Q: Here are a target and a 77-residue minibinder.

Target, thioredoxin: MSDKIKHVTDASFEADVLQAQGPVLVDYWAEWCGPCKMIAPVLDDIAATYEGKLTVAKLNIDENQETPAKHGVRGIPTLMLFKNGNVEATKVGALSKSQLAAFLDAHL

Starting binder: DPEREWEYYIERDSDGNVHVEVYLGDKLVAYMEIDAPSRRNKKLVRRAIRWARRIMKREGIDDPEMVEKLRRLINSQ

Here is the predicted structure of the unmutated complex.
């Protein structure tokens, strides 16, 4: 299940997120962020549930500093939905699975 | 920007973890929970502080008291 999560970097972000063929949900996270780690299993469930409809990606902000700055990320966790290379919606803060599903259903 | 009222809340919870909450006005924009202090997690604490300072710099906020309070809580028993 966790193998469905795509791990992206500043170097791969253009190809993996902006030029992706479908919607991509990007999770900005860091190892020191407790709530970021608590939502990891929620993201695994979402990746499985939305397989074929959505790509779930994670970007580590300690290792990749350019992409968060370019997209105005000021806090983590941050979930950012990209569609056709554009930011469709952003949610700051940890979410339950039902909250995240509702967020995705409103914007997919 | 008249809405740039950053507030920081840093405290140790009953499990020994350090909570950092960052608000812009009434909105929680970041939540950081750093595991109970240990020799292993000092690198993670420095990364958390660096991220917080990076955010503060982008927002034009200079708050060295936040950095010092976080250091004190992390390094206490």
């Amino acid at each position: 299940m966790s193998d469905k999560i795509k791990h992206v970097t500043d170097a791969s972000f253009e190809a993996d997120v902006l030029q992706a063929q479908g919607p991509v949900l990007v999770d900005y996270w860091a190892e020191w962020c407790g709530p970021c780690k608590m939502i990891a299993p929620v993201l695994d469930d979402i990746a499985a549930t939305y397989e074929g409809k959505l790509t779930v990606a994670k970007l580590n902000i300690d290792e990749n500093q350019e992409t968060p700055a370019k997209h105005g990320v000021r806090g983590i966790p941050t979930l950012m939905l990209f569609k056709n290379g554009n930011v469709e919606a952003t949610k700051v803060g940890a979410l339950s699975k039902s909250q995240l599903a509702a967020f995705l259903d409103a914007h997919l | 920007d008249p809405e740039r009222e950053w507030e920081y809340y840093i405290e140790r919870d009953s499990d020994g973890n350090v909570h950092v909450e960052v608000y812009l006005g009434d909105k929680l924009v970041a939540y950081m929970e750093i595991d109970a202090p240990s020799r292993r997690n000092k690198k993670l604490v420095r990364r958390a502080i660096r991220w917080a300072r990076r955010i503060m710099k982008r927002e034009g906020i200079d708050d060295p008291e936040m950095v010092e309070k976080l250091r004190r809580l992390i390094n206490s028993q």

Which part of the target is the site?

A: It covers E31 to P35 and K37 around exposed W32, the stretch from V73 to T78, and nearby I61, D62, Q65, P68, A69, V92 and G93. All structures and binding effects here are computed, not measured. Each variant is built on and compared with the reference, the best design so far. At first that is the starting binder, which has no reliable docked position.

Q: Is A48W predicted to weaken or strengthen the binder's association with the target?

A: To weaken it. Binder position 48, in helix 2, gains a large aromatic ring, but neither version docks reliably, so contacts cannot explain the loss.

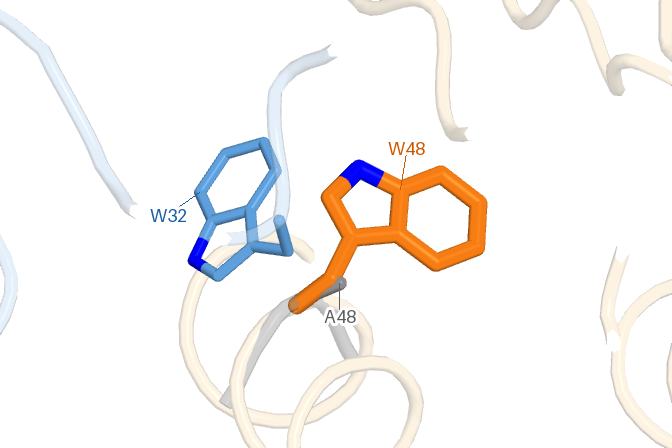
A48W near target W32, with the old side chain gray, the new one orange and target residues blue. Dashes in these pictures mark polar contacts in a single prediction; the text follows the consensus of the predictions, so the two can differ.

Q: Would you expect I55Y to destabilise the complex?

A: Yes, it is likely destabilised. A branched hydrocarbon in helix 2 becomes a bulkier, more polar ring, and the binder's placement stays uncertain.

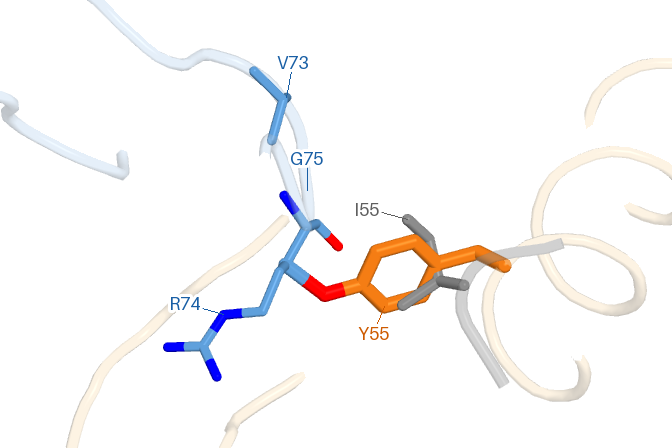
I55Y with target V73, R74 and G75.

Q: Predict the consequence of A30Y with A48L for target engagement.

A: Probably weaker engagement. Enlarging these alanines, in strand 3 and helix 2 respectively, produces no definite interface.

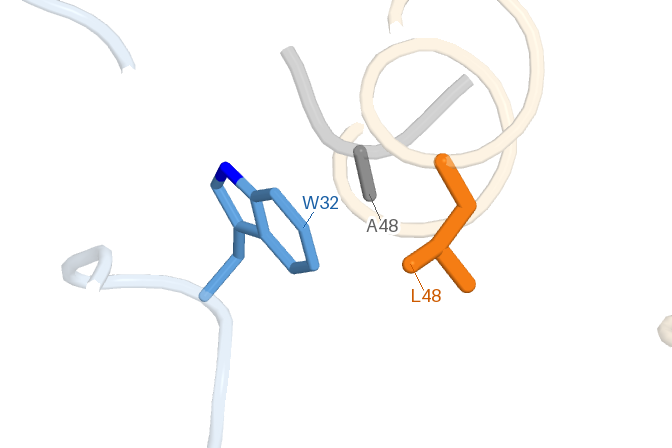
A48L with target W32.

Q: True or false: L44Q weakens predicted binding.

A: False; predicted binding barely shifts. This helix 2 position turns polar and docking remains unresolved, so the starting binder is still the reference.

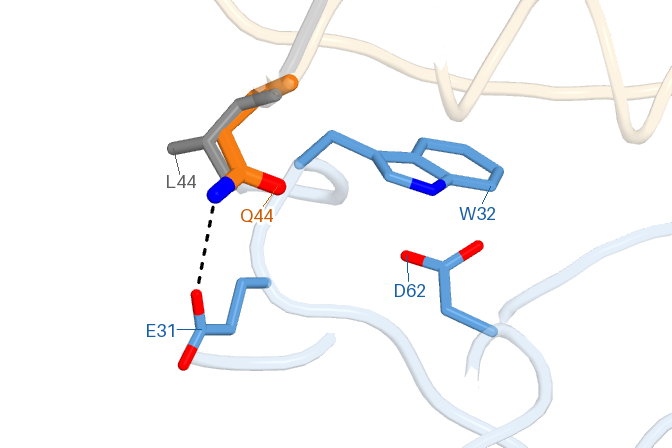
L44Q with target E31, W32 and D62.

Q: Does R50L with R58K weaken or strengthen the modelled association?

A: It weakens it. Helix 2 loses one positive charge and carries another on lysine instead of arginine. Without a trustworthy pose, the cause is unclear.

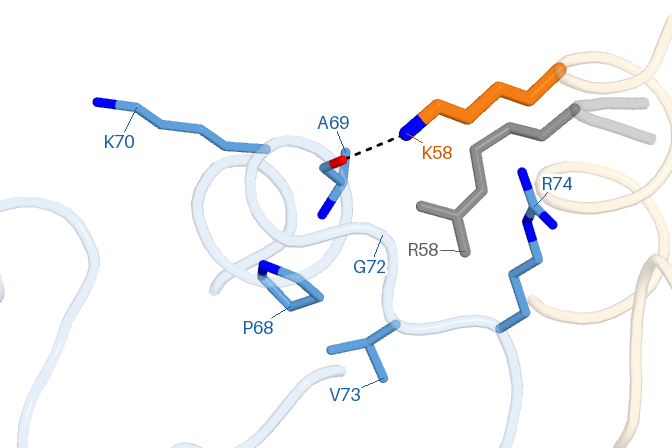
R58K with target P68, A69, K70, G72, V73 and R74.

Q: Would you expect V29H with W51I to destabilise the complex?

A: Yes, that is the prediction. Strand 3 gains a polar ring and helix 2 loses an aromatic one, but the binder still finds no settled position.

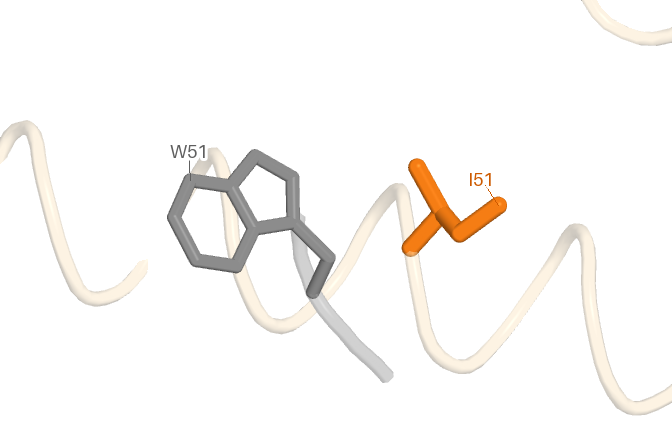
W51I, with the old binder laid onto the new pose and no target residue close enough to draw.

Q: What does M32F predict for target engagement?

A: Probably far stronger engagement. A defined pose appears, with binder F32, in strand 3, resting against target W32. A rigid phenyl ring plausibly fits that exposed indole better than flexible methionine does. Next door, binder Y31 forms a backbone hydrogen bond with target I76. This variant becomes the reference.

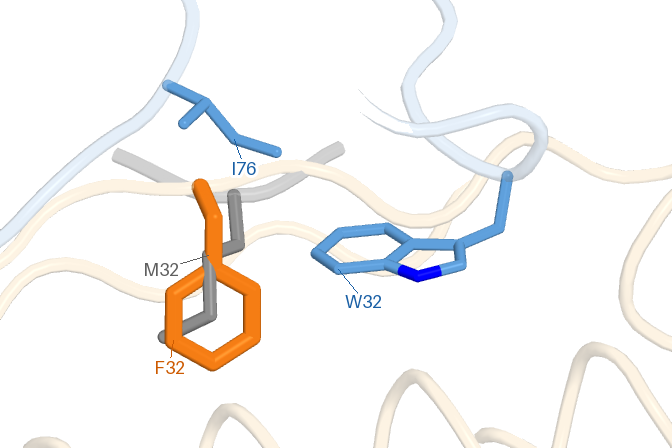
M32F with target W32 and I76, the old binder laid onto the new pose.

Q: True or false: Y31D with E59A weakens predicted binding.

A: False, predicted binding is stronger, and both mutations are carried forward. Binder 31 now pairs its backbone with target R74 as well as I76. In helix 2, A59 gives up the packing and salt bridge that glutamate had with target R74. Binder V29 also loses a hydrogen bond to R74, and binder W51 leaves target G75 and I76. Better backbone pairing may outweigh those losses, but neither mutation can be credited alone.

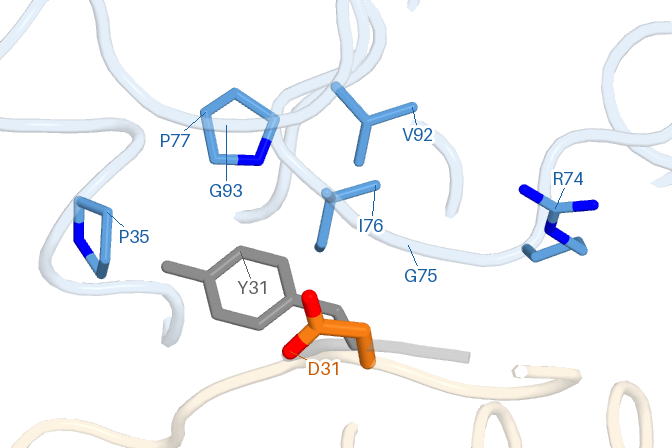
Y31D with target P35, R74 to P77, V92 and G93.

Q: Is A30E with R54Q predicted to weaken or strengthen the association?

A: To weaken it greatly. Binder 30, which only grazed target R74, now forms a salt bridge with it, and Q54 in helix 2 adds a hydrogen bond to its packing against target Q65. However, binder D31 loses its backbone bond to target I76, F32 leaves target W32, and E33 leaves target P35. Binder D35, P37 and L44 pick up contacts with target P35 or W32, but these apparently cannot replace the strand's original fit.

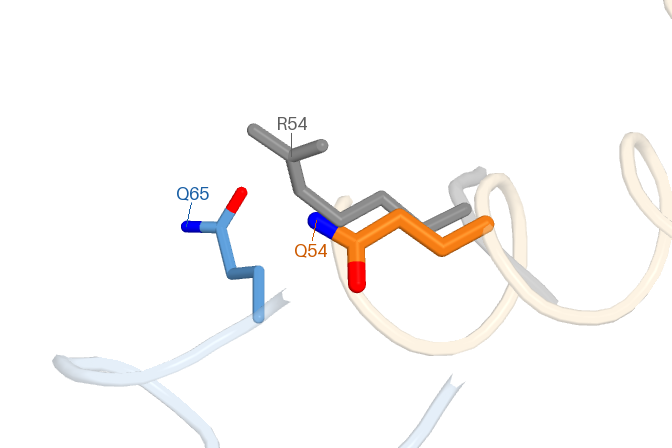
R54Q with target Q65.

Q: Would you expect R47E with I55L to destabilise the complex?

A: Yes, it is likely much less stable, and the pose shifts. Binder R47 had a salt bridge with target E31 and lay against D62; glutamate touches target M38 instead. Further along helix 2, leucine loses the contact I55 had with target R74. Repulsion from the two acidic residues is a plausible cause, though the leucine may contribute.

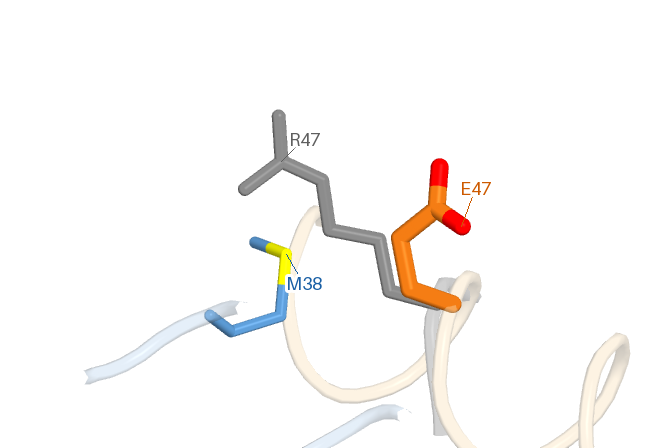
R47E with target M38, the old binder laid onto the new pose.

Q: Predict the consequence of L28I with D35Q for engagement.

A: Probably far weaker engagement. In strand 3, L28's backbone hydrogen bond to target R74 gives way to a glancing contact. In the loop after that strand, Q35 keeps the backbone bond to target W32 and the packing on G34, but a neutral amide can only rest against target K37, where aspartate made a salt bridge. Binder W51 also returns to target G75 and I76. Either lost bond could matter.

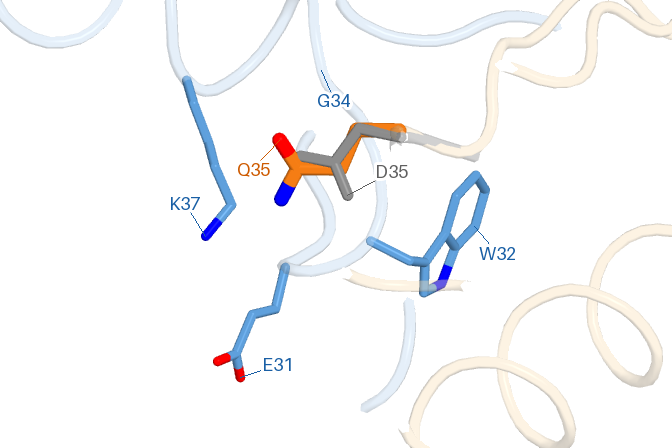
D35Q with target E31, W32, G34 and K37.

Q: True or false: L28V with L44F weakens predicted binding.

A: False; it is predicted to stay about the same, and the reference stands. Binder V28 keeps the backbone bond to target R74. F44 touches target E31, as leucine did, and also reaches W32, with no evident net benefit.

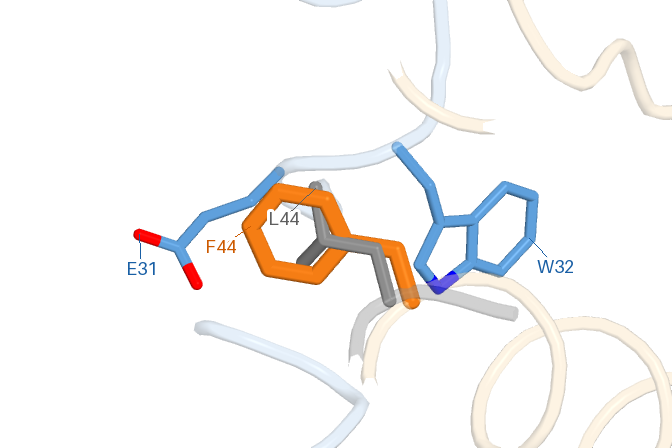
L44F with target E31 and W32.

Q: Does D31F weaken or strengthen the modelled association?

A: It weakens it greatly. The ring packs against target G75, I76, V92 and G93, but both backbone bonds, to R74 and I76, disappear. Binder W51 moves onto target G75 and I76, and binder I34 leaves target W32. The new packing seems a poor trade for strand pairing.

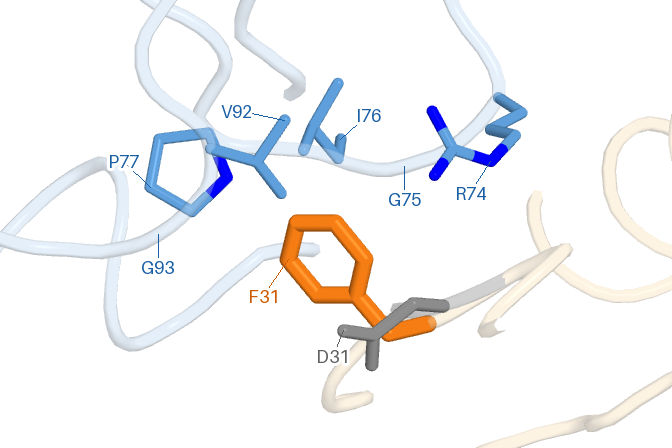
D31F with target R74 to P77, V92 and G93.

Q: Would you expect D31F with W51F to destabilise the complex?

A: No, it is likely stabilised, and this becomes the reference. Binder F31 now keeps both backbone bonds while packing against target R74, G75, I76 and V92. In helix 2, F51 retains tryptophan's contacts with target W32 and I61 and adds G75. Since D31F alone fares much worse, W51F makes the difference in this setting. Perhaps the smaller ring leaves room for F31 to pack without displacing the strand.

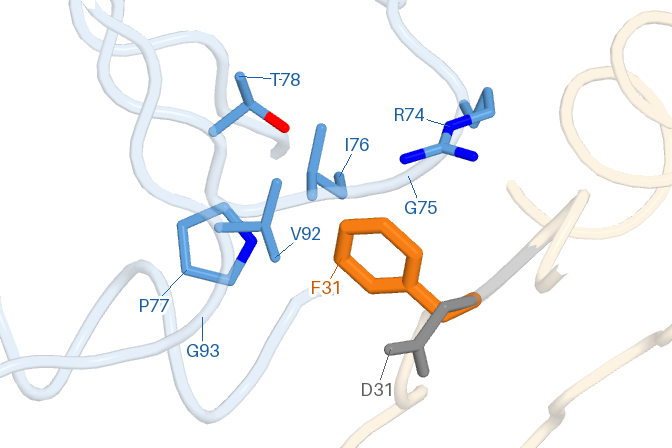
D31F in the double variant, with target R74 to T78, V92 and G93.

Q: What does K27E with A59E predict for engagement?

A: Probably far weaker engagement. Binder K27, in strand 3, sat near the like charge of target R74, whereas E27 makes no lasting contact. E59 regains its salt bridge with R74, and binder R47 reaches target W32. Yet binder L28 loses its backbone bond to R74 and I34 leaves W32. The charges look more complementary, but apparently at the expense of the strand's fit.

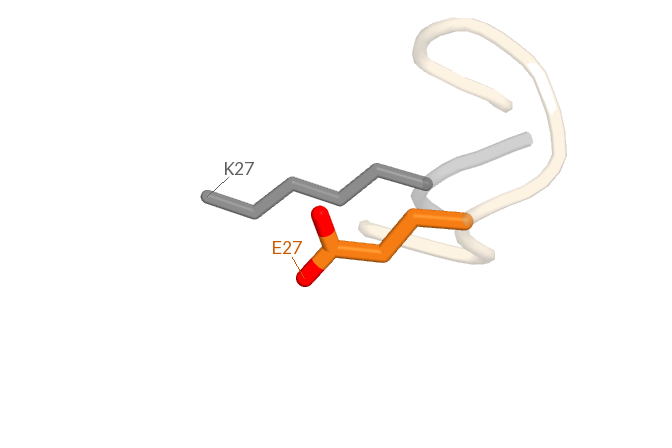
K27E, with the old binder laid onto the new pose and no target residue close enough to draw.

Q: True or false: L44Y with F51P weakens predicted binding.

A: True, it becomes far weaker in the prediction, and reliable docking is lost. Binder L44 had touched target E31, and F51 had touched W32, I61 and G75. Proline removes that ring and tends to break helices, making it the likelier cause, although the tyrosine is not tested separately.

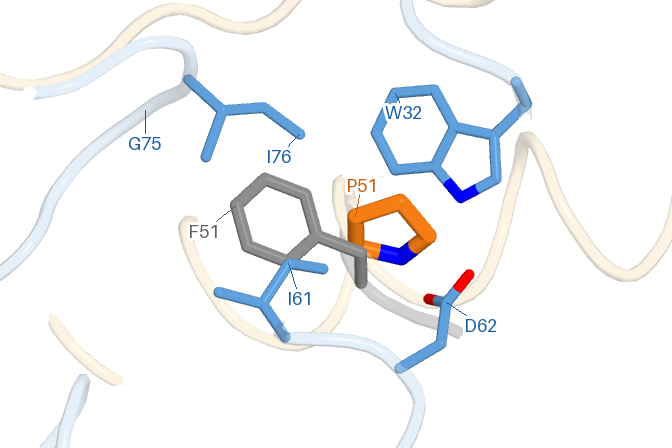
F51P with target W32, I61, D62, G75 and I76, the variant laid onto the earlier design's pose.

Q: Is F31Y with E33D predicted to weaken or strengthen the association?

A: To weaken it. Binder Y31 gains a hydrogen bond to target T78 and keeps its contacts with R74, G75 and V92, but loses both the backbone bond and the packing with I76. The shorter D33, also in strand 3, still touches target P35. Satisfying the hydroxyl may draw position 31 away from I76, though E33D could share responsibility.

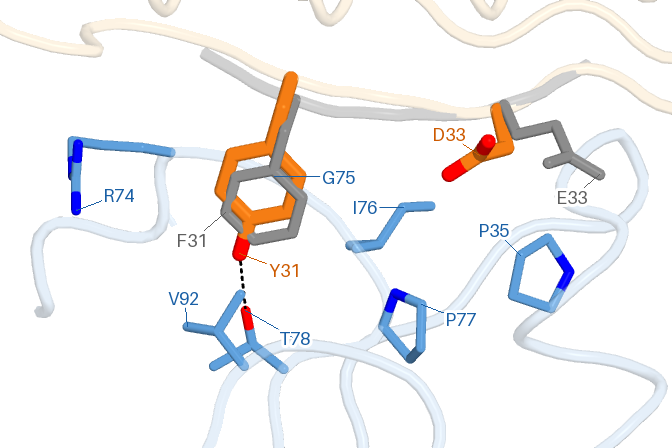
F31Y and E33D with target P35, R74 to T78 and V92.

Q: Which design is best overall?

A: The one from the D31F and W51F variant. Relative to the start it carries Y31F, M32F, W51F and E59A, and it is predicted to bind far better, with a confidently modelled interface.

Final binder: DPEREWEYYIERDSDGNVHVEVYLGDKLVAFFEIDAPSRRNKKLVRRAIRFARRIMKRAGIDDPEMVEKLRRLINSQ

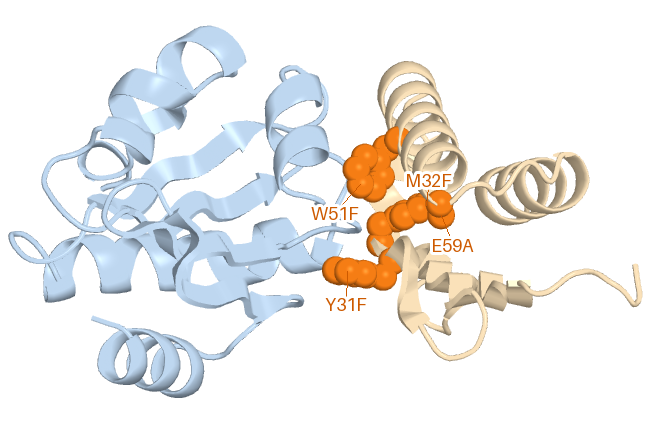
The final complex, with the target pale blue, the binder pale orange and side chains that differ from the start as orange spheres.

Q: What does this target want from a binder?

A: The predictions favor a strand held against the target by backbone hydrogen bonds: binder 28 to target R74, binder 31 to R74 and I76, and binder 35 to W32. They also favor nonpolar side chains around target W32. Phenylalanine at binder 32 has the clearest support, with I34, a small A48 and F51 completing the cluster. Phenylalanine at 31 is favored alongside F51, but not alongside W51. Position 44 appears to tolerate leucine or phenylalanine.

At the edges, the favored design pairs binder R47 with target E31 and binder D35 with target K37. Binder I55 rests on target R74, R54 on Q65, and R58 on A69 while hydrogen bonding to the V73 backbone. The evidence for these comes mostly from paired mutations, so it is less specific.

The predictions argue against proline within helix 2, a negative charge facing target E31 and D62, and acids added just to capture target R74. Above all, they disfavor gaining a side-chain contact at the cost of the strand's backbone pairing.